How does an antibody grip a surface that is greasy in the middle and charged around the edge? That is the problem posed by this target, a RelE/ParE family toxin of a type II toxin-antitoxin system from Bacteroidota. At the site, strand residues V6, V7, V8, L71 and L72 and helix residues L16, V24, I28 and L31 offer oily side chains, while E13, K32 and E35 add charge. A binder must bury grease against grease without stranding a charge. Every structure and every binding outcome below is a computer estimate drawn from the predicted interface; nothing has been measured.

Target sequence: MKRYTVVVSQTAERELSKLPARTVERIINVLKSLEQNPRPVSCRKLKGYKNLWRFRIGDYRVIYSIDDIILLVDVREAGHRKDIYNKL

The starting design is an antibody Fv, with a heavy chain (HC) and a light chain (LC), each numbered sequentially from its first residue.

Starting design: VH: QVQLEQSGAEVKKPGSSVKVSCKASGPIFDLYAISWVRQAPGQGLEWMGRINFEDGKTNYAQKFQGRVTFTADKSTATSYMELRSLKSEDTAVYYCARIYGILSNDSMDVWGLGTTVTVSS VL: DIVMTQSPLSLPVIPGEPASISCRSSQSLLNSNGNNLLDWYLQKPGQSPQLLIYLALVRASGVPDRFSGSGSGTDFTLTISRVEAEDVGVYYCLQTFQSPHNTFGGGTKLEIK

Folding the sequences together gives this model.
Amino acid sequence: MKRYTVVVSQTAERELSKLPARTVERIINVLKSLEQNPRPVSCRKLKGYKNLWRFRIGDYRVIYSIDDIILLVDVREAGHRKDIYNKL
Amino acid sequence: QVQLEQSGAEVKKPGSSVKVSCKASGPIFDLYAISWVRQAPGQGLEWMGRINFEDGKTNYAQKFQGRVTFTADKSTATSYMELRSLKSEDTAVYYCARIYGILSNDSMDVWGLGTTVTVSS
Amino acid sequence: DIVMTQSPLSLPVIPGEPASISCRSSQSLLNSNGNNLLDWYLQKPGQSPQLLIYLALVRASGVPDRFSGSGSGTDFTLTISRVEAEDVGVYYCLQTFQSPHNTFGGGTKLEIK
Repeated sequence: MKRYTVVVSQTAERELSKLPARTVERIINVLKSLEQNPRPVSCRKLKGYKNLWRFRIGDYRVIYSIDDIILLVDVREAGHRKDIYNKL
Repeated sequence: QVQLEQSGAEVKKPGSSVKVSCKASGPIFDLYAISWVRQAPGQGLEWMGRINFEDGKTNYAQKFQGRVTFTADKSTATSYMELRSLKSEDTAVYYCARIYGILSNDSMDVWGLGTTVTVSS
Repeated sequence: DIVMTQSPLSLPVIPGEPASISCRSSQSLLNSNGNNLLDWYLQKPGQSPQLLIYLALVRASGVPDRFSGSGSGTDFTLTISRVEAEDVGVYYCLQTFQSPHNTFGGGTKLEIK
């Protein structure tokens, strides 16, 4: 019923270009699904941040924000779990 | 860095056709659409239409219906705009731009540098 | 097609001062999700256009926070809280409500006094 606009930041796009192709394919499939449900079962809200969420694909994480007023999902970061939180 | 690379300037005679290319980059290029926008000298921006990389579906502005054809080749990440039956009024800079948002938004977040097409006899 | 009318046509400003540019549409741009399908673009001299604001309100990635969008329905405003020399260029609004029959406004030239 509600349909979110999903956008990918320049930072996240650069980070995706560095990931394994099969991982990127899996991430893309989840990004498509966020249009209908921005809070899938596998997601977590990041503690200590105002409005950041993440989902995971293997050892990789994707961090995004949700605005329920304008129905916008903004993909902020993507990367290996060991590195991704250093940038926040 | 996401980039759109456009083909070089063209000089054409009235009645001929021009085909401008636009090559996208980056790992998610095929989730996006390419739009085409032109700008005649000293004039404003004019929307021409869009094409989806994923399925090749096109939408053309009414003014260009029947005269323009967009195509997309996923294997080369390249979109093409062909404008036929050129007139002097078609002299303009032709921009390609990426549609922002994965599925439903016509906002254009990345633009090519433009391709100058000059139509003169 | 939806007609987009911008004002003023030309806007001379003093650096450091605020600026506002108006865009009006011939019909409402408010969609069923409650979003206004209105973009703002800046074309600096000799450059390609760049997206500033989409959904009437949202700054595009990398756009300074001195730029803001406001308005709803048929009346929209782009505000620059503190104009800088690099903001010179032509500003365009675009409606995408009637896709694929998207239409640009006529442009507003912002220039330094």

In its model, HC I28 and L31 in CDR-H1 and I102 in CDR-H3 cover the greasy helix and strand. HC E54 pairs with target K32, and HC R98 with target E13. The light chain rests on target I70, L71 and L72. This design is the first running best.

What if HC L103F, in CDR-H3, is combined with LC V58I and S61D, both in CDR-L2?

Prediction: predicted affinity hardly moves, and the running best stays. HC F103 still covers target E35 and adds K32. LC I58 trades L72 for I70, while LC D61 gains a hydrogen bond to the backbone of Q10. The new contacts bring no visible benefit, and the contacts don't say why.

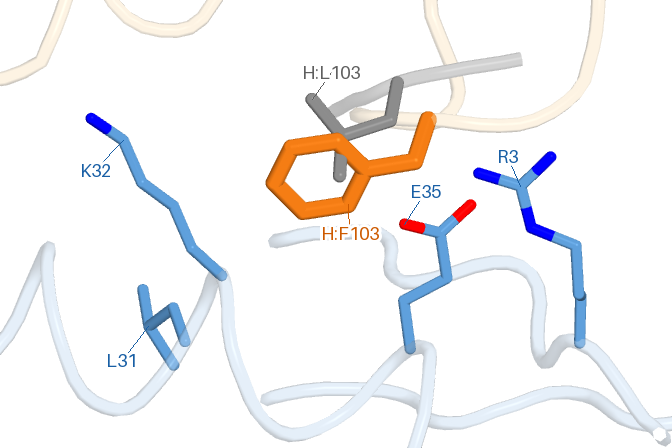
HC L103F near target R3, L31, K32 and E35, with the old side chain gray, the new one orange and the target's residues blue. Each close-up shows one of several predicted models, with close polar atoms joined by dashes; a bond that most other predictions lack is treated as absent in the text.

What does HC Y32D, a single edit in CDR-H1, do?

Prediction: predicted affinity falls steeply, so the edit is dropped. Y32 only grazes target V8 and E13, yet with D32 the model finds no dependable placement. A likely reason is charge: aspartate puts a negative group near the equally negative E13.

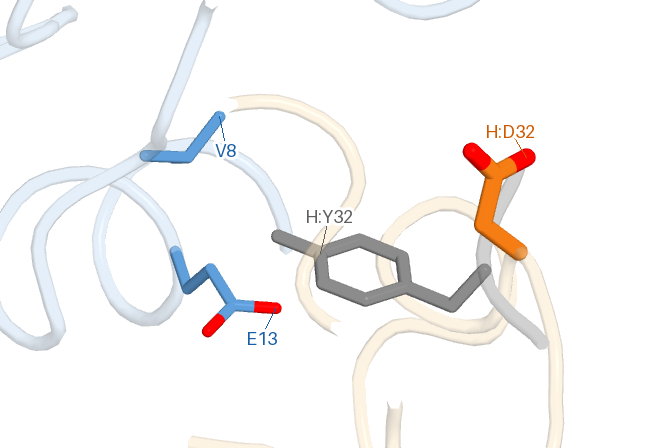
HC Y32D laid onto the earlier design's pose, near target V8 and E13.

What if the mutant is HC I28M/E54M/G101Q with LC S61M, touching all three heavy-chain loops and CDR-L2?

Prediction: the modelled interaction gets much weaker, and the running best stands. I28 had covered target V8, E13 and I28, and E54 had paired with K32; the mutant's pose is too uncertain to read. Losing the E54 charge may contribute, since methionine cannot form a salt bridge, but four edits moved together.

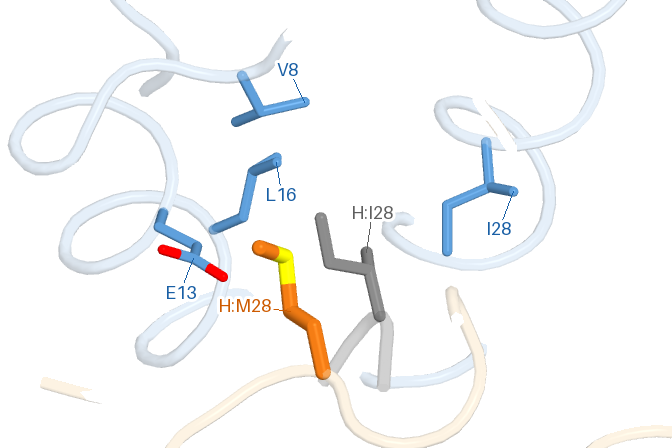
HC I28M near target V8, E13, L16 and I28.

What of HC I28L/I102D with LC L55M/L57Y, which edits CDR-H1, CDR-H3 and CDR-L2?

Prediction: a steep drop in predicted affinity, with nothing carried forward. I102 had sat against target V6 and L31, with its backbone hydrogen-bonded to that of V6. Aspartate there would set a charge among oily side chains, a plausible cause of the lost pose. The bundle cannot show whether I28L helped or hurt.

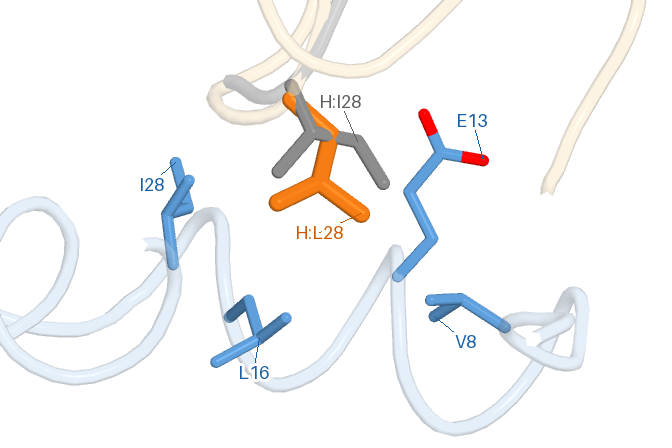
HC I28L near target V8, E13, L16 and I28.

What happens in HC I28W/Y32L/Y100I, with two edits in CDR-H1 and one in CDR-H3?

Prediction: the modelled interaction gets weaker, though less drastically than in the previous mutant, and the running best is kept. I28 had touched V8, E13 and I28 of the target, and Y100 had leaned on V7. No trustworthy contacts replace them. Tryptophan's bulk may be hard to fit where isoleucine sat, but the three edits are not separated.

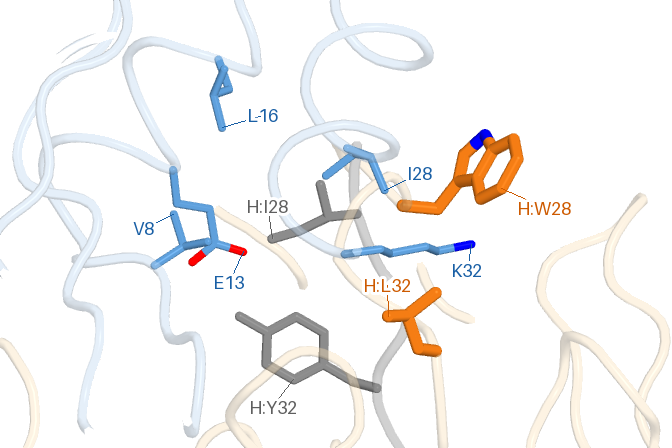
HC I28W and Y32L near target V8, E13, L16, I28 and K32.

What if HC I102L, in CDR-H3, joins LC N33D/N35Q, in CDR-L1?

Prediction: predicted affinity rises, and all three edits carry forward into a new running best. HC L102 keeps its predecessor's contacts with target V6 and L31, including the backbone hydrogen bond. LC D33 still rests on L71. LC N35 had bonded to the backbone of I70; Q35 keeps that bond and adds others to T5 and the backbone of L71. Glutamine's longer amide side chain may explain the wider reach, though the gain belongs to the set.

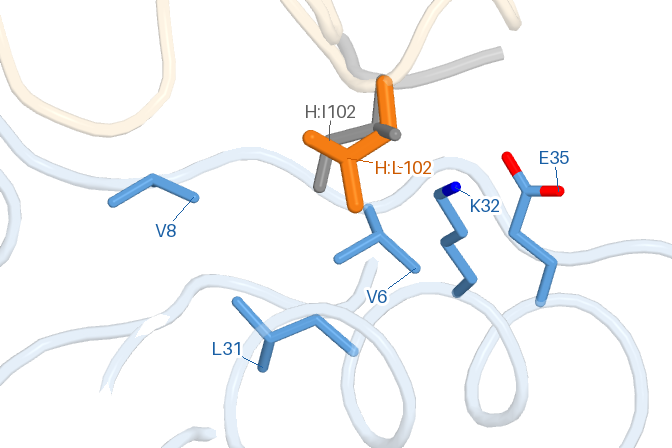
HC I102L near target V6, V8, L31, K32 and E35.

From here, what does HC P27F/L102F with LC D33E/L57R do?

Prediction: predicted affinity falls, and the running best holds. HC P27 had lain against target L16 and S17; F27 merely brushes E13. F102 stays near V6 and L31 and reaches K32, but its backbone hydrogen bond to V6 is gone. LC E33 and R57 keep their neighbors, L71 and I70. Phenylalanine's larger, flat ring may suit these heavy-chain spots poorly, an inference the bundle cannot confirm.

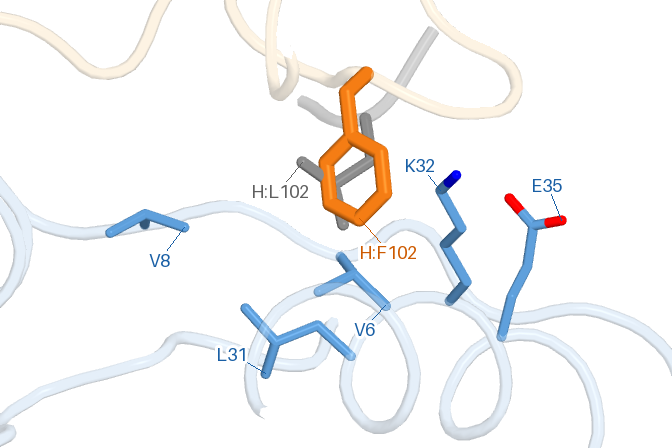
HC L102F near target V6, V8, L31, K32 and E35.

What about HC P27H/I28T/N105Y, two edits in CDR-H1 and one in CDR-H3?

Prediction: the modelled interaction weakens severely, and the mutant is set aside. P27 and I28 had covered L16, S17, V8, E13 and I28 on the target, and the new pose cannot be trusted. Histidine and threonine are more polar than the residues they replace, which may cost greasy contact. N105 had touched T5 only lightly.

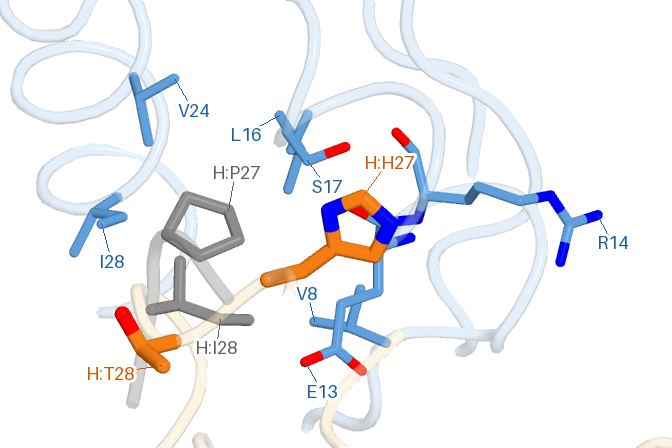
HC P27H and I28T laid onto the earlier design's pose, near target V8, E13, R14, L16, S17, V24 and I28.

Does HC S104R, alone in CDR-H3, change anything?

Prediction: predicted affinity stays about level, so the running best is unchanged. S104 has only light contact with target T5, V6 and E35, and R104 settles on no lasting partner. With little contact to lose, a small effect is unsurprising.

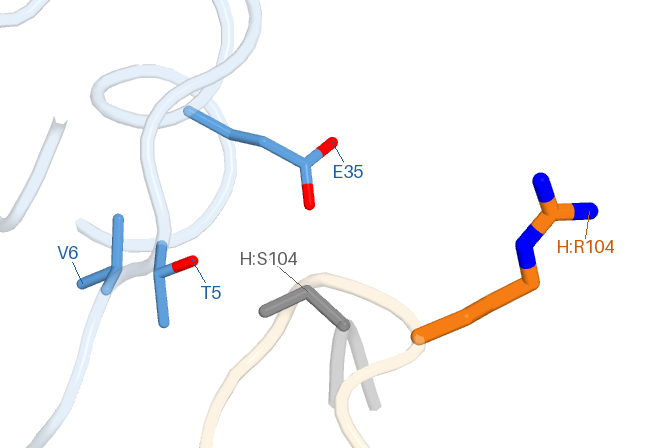
HC S104R near target T5, V6 and E35.

What if HC I28Y, in CDR-H1, comes with LC Y54F, in the framework, and L55R, in CDR-L2?

Prediction: predicted affinity drops sharply, and none of the edits is kept. Y28 leaves target V8, E13 and I28 for L16 and V24, with hydrogen bonds to the backbone of L16 and L19. LC R55 bonds to T5, where LC Q35 loses its own bond. New hydrogen bonds therefore don't guarantee a better prediction; here they come with a rearranged interface.

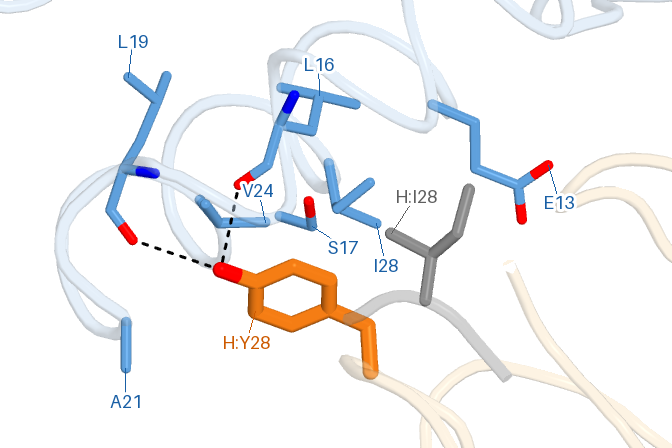
HC I28Y near target E13, L16, S17, L19, A21, V24 and I28.

How does HC Y100L/S104G/N105S, all in CDR-H3, fare with LC D33N?

Prediction: there is no real change in predicted affinity, and the running best remains. HC L100 still covers target V7, while G104 and S105 touch little. LC N33 keeps L71 and gains a hydrogen bond to the backbone of R3. HC L102 shifts from V6 to V8. Gains and losses may offset, but the contacts can't prove it.

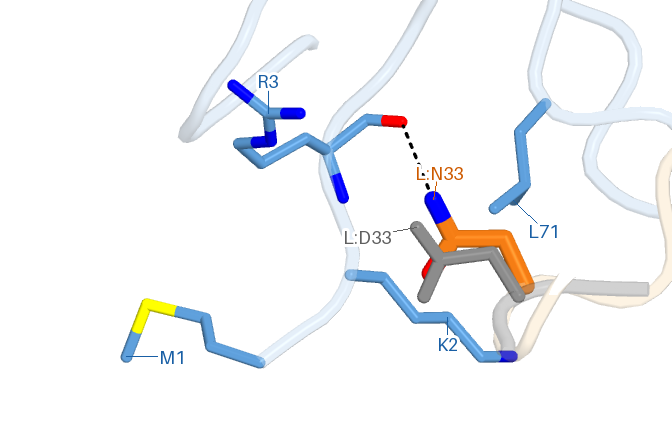
LC D33N near target M1, K2, R3 and L71.

What does HC Y100V do as a single edit in CDR-H3?

Prediction: the modelled interaction gets stronger, and V100 carries forward. The contacts explain this only partly: V100 touches target V7 less than Y100 did, while neighboring L102 now reaches V8. A smaller, wholly nonpolar side chain may simply suit this oily strand better.

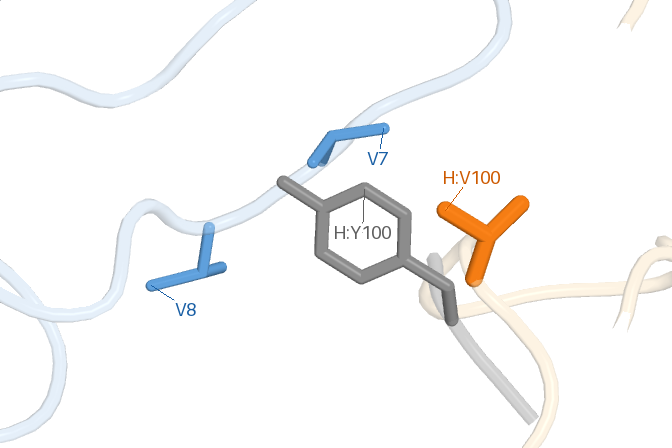
HC Y100V near target V7 and V8.

What if HC E54Q/R98Y/L102W, spanning CDR-H2 and CDR-H3, is joined by LC D33E?

Prediction: predicted affinity plunges, and the running best survives. E54 and R98 had formed salt bridges with target K32 and E13. Neither glutamine nor tyrosine carries the charge needed to keep them, a likely part of the loss. W102 is also bulkier than leucine, and the interface no longer resolves, so no one edit can be blamed.

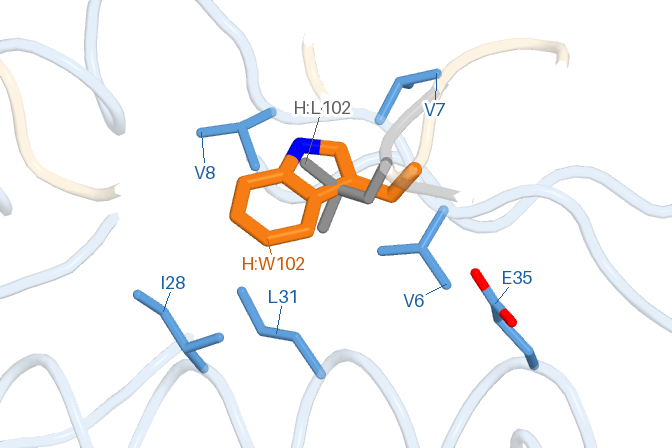
HC L102W near target V6, V7, V8, I28, L31 and E35.

What about HC P27Y/L103N, in CDR-H1 and CDR-H3, with LC Q35N?

Prediction: a large fall in predicted affinity, and no edits kept. HC Y27 gives up target S17 for a faint touch on E13, and I28 loses V8. N103 does gain a hydrogen bond to the backbone of Y4 and contact with E35. LC N35 keeps its bond to the backbone of I70. The visible losses look modest beside the size of the drop, so the cause stays open.

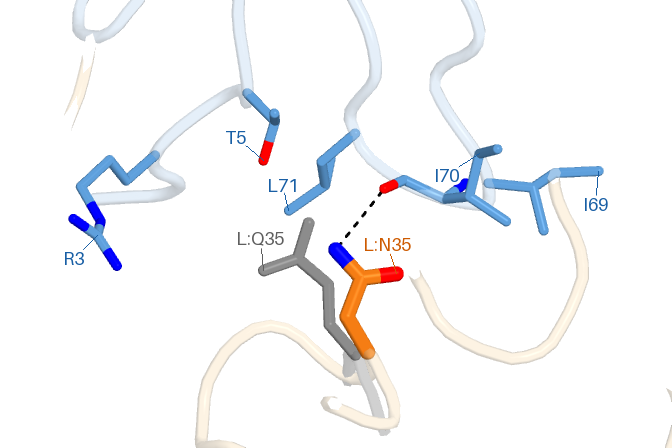
LC Q35N near target R3, T5, I69, I70 and L71.

What becomes of HC I28P/S104L/N105S with LC L57I?

Prediction: the modelled interaction becomes far weaker, and the mutant is rejected. I28 had been covering target V8, E13 and I28, and LC L57 had rested on I70; neither site can now be read with confidence. Proline offers less greasy surface than isoleucine, one possible factor among four edits.

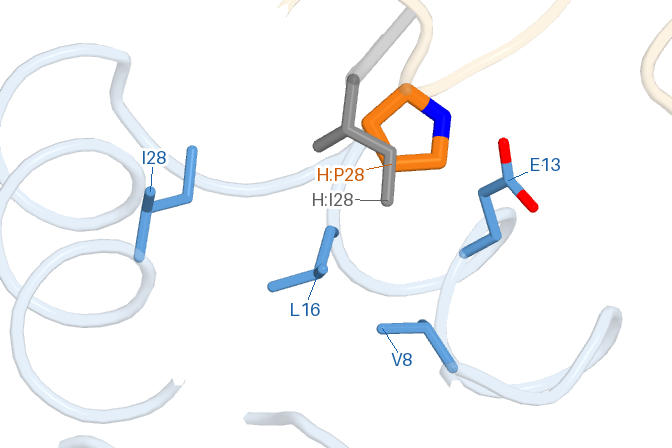
HC I28P laid onto the earlier design's pose, near target V8, E13, L16 and I28.

And HC I28L/T58A/V100L/G101A, with edits in all three heavy-chain loops?

Prediction: predicted affinity climbs, and all four edits enter the running best. L28 moves from target V8, E13 and I28 to L16. L100 covers V7 more fully than V100 did, and A101 lightly touches T5, V6 and V7. Nearby, Y32 reaches E13, S104 hydrogen-bonds to E35 and N105 meets T5. Position 58 has no steady target contact before or after. More nonpolar surface near the strand may help, but the credit is shared.

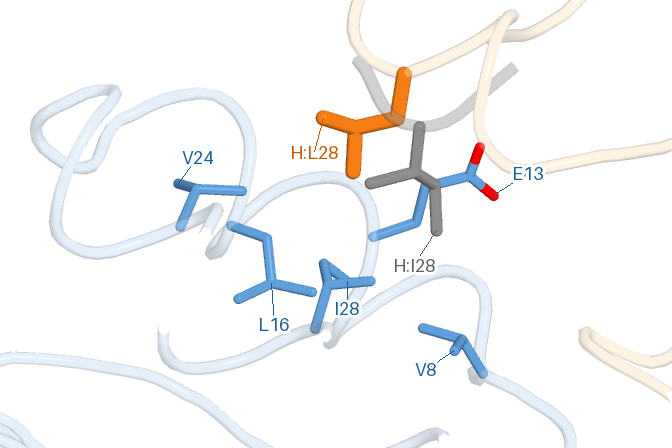
HC I28L near target V8, E13, L16, V24 and I28.

What now of HC L28P/L103D with LC D33N/S61P?

Prediction: predicted affinity falls heavily, and the running best is retained. P28 still touches target L16 and adds V24. D103 forms a salt bridge with R3 but sits close to E35, and those like charges should repel. LC N33 gains a hydrogen bond to the backbone of R3, while HC Y32 and N105 lose their contacts with E13 and T5.

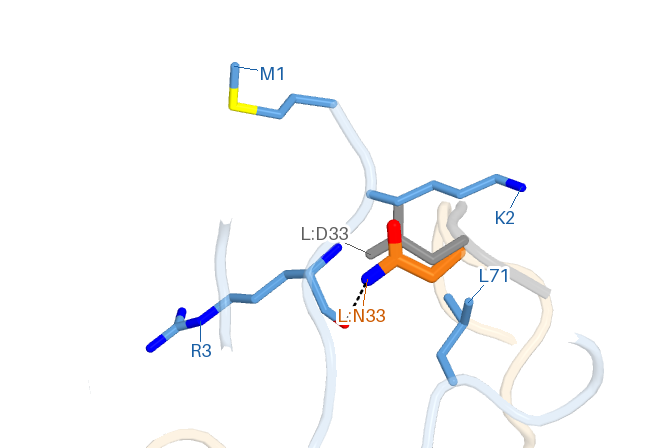
LC D33N near target M1, K2, R3 and L71.

What if HC P27M, in CDR-H1, is paired with L102A/L103S/S104G, in CDR-H3?

Prediction: the modelled interaction gets weaker, and no edit carries forward. A102 keeps the backbone hydrogen bond to target V6 but loses V8 and L31. S103 swaps its cover of K32 and E35 for a hydrogen bond to E35, and G104 makes no steady contact. Trimming leucine to alanine removes greasy surface, a reasonable partial explanation.

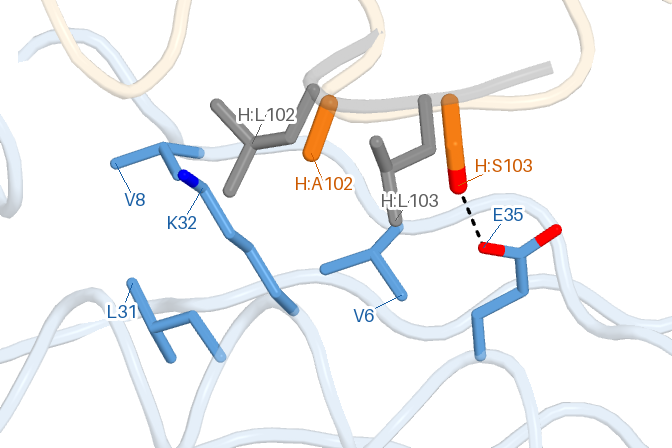
HC L102A and L103S near target V6, V8, L31, K32 and E35.

The overall best is therefore the mutant that brought in HC I28L/T58A/V100L/G101A. Relative to the start it carries HC I28L/T58A/Y100L/G101A/I102L and LC N33D/N35Q, and its predicted affinity is far higher.

Final design: VH: QVQLEQSGAEVKKPGSSVKVSCKASGPLFDLYAISWVRQAPGQGLEWMGRINFEDGKANYAQKFQGRVTFTADKSTATSYMELRSLKSEDTAVYYCARILALLSNDSMDVWGLGTTVTVSS VL: DIVMTQSPLSLPVIPGEPASISCRSSQSLLNSDGQNLLDWYLQKPGQSPQLLIYLALVRASGVPDRFSGSGSGTDFTLTISRVEAEDVGVYYCLQTFQSPHNTFGGGTKLEIK

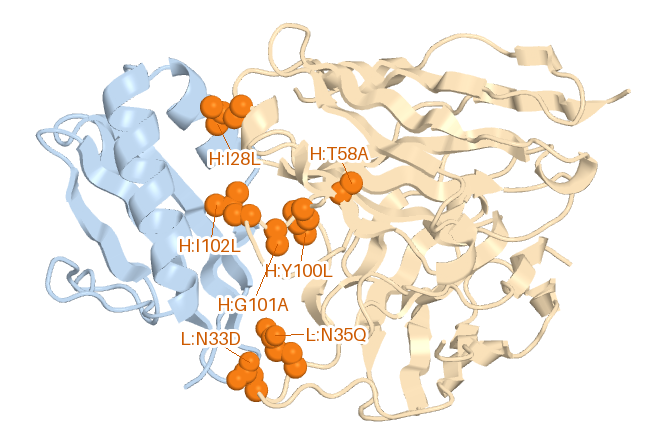
The whole final complex, with the target pale blue, the binder pale orange and the side chains that differ from the start shown as orange spheres.

What does this target want from a binder? The predictions favor a greasy heavy-chain core with charges only where they find partners. At HC 102, leucine suits target V8 and L31 while the backbone holds V6; the mutants with aspartate, phenylalanine, tryptophan or alanine there all fare worse, though always alongside other edits. At HC 100, valine alone improves on tyrosine, and leucine sits in the best design. At HC 28, leucine appears in both a failed and a successful set, so its own value is unsettled, but the mutants with polar, aromatic or proline replacements all lose ground.

Keep HC P27, since every mutant that changes it does worse, and keep HC Y32 clear of negative charge near target E13, the clearest single-edit warning. Preserve HC E54 opposite K32 and HC R98 opposite E13; mutants lacking those charges drop sharply, though none isolates them. At HC 103, leucine or phenylalanine seems acceptable, whereas the sets with polar or acidic replacements lose. On the light chain, Q35 with its hydrogen bonds and D33 beside K2 and L71 belong to the best design, but their separate worth is untested. Above all, avoid buried charge, oversized rings in the core and the assumption that one new hydrogen bond will pay for lost greasy contact.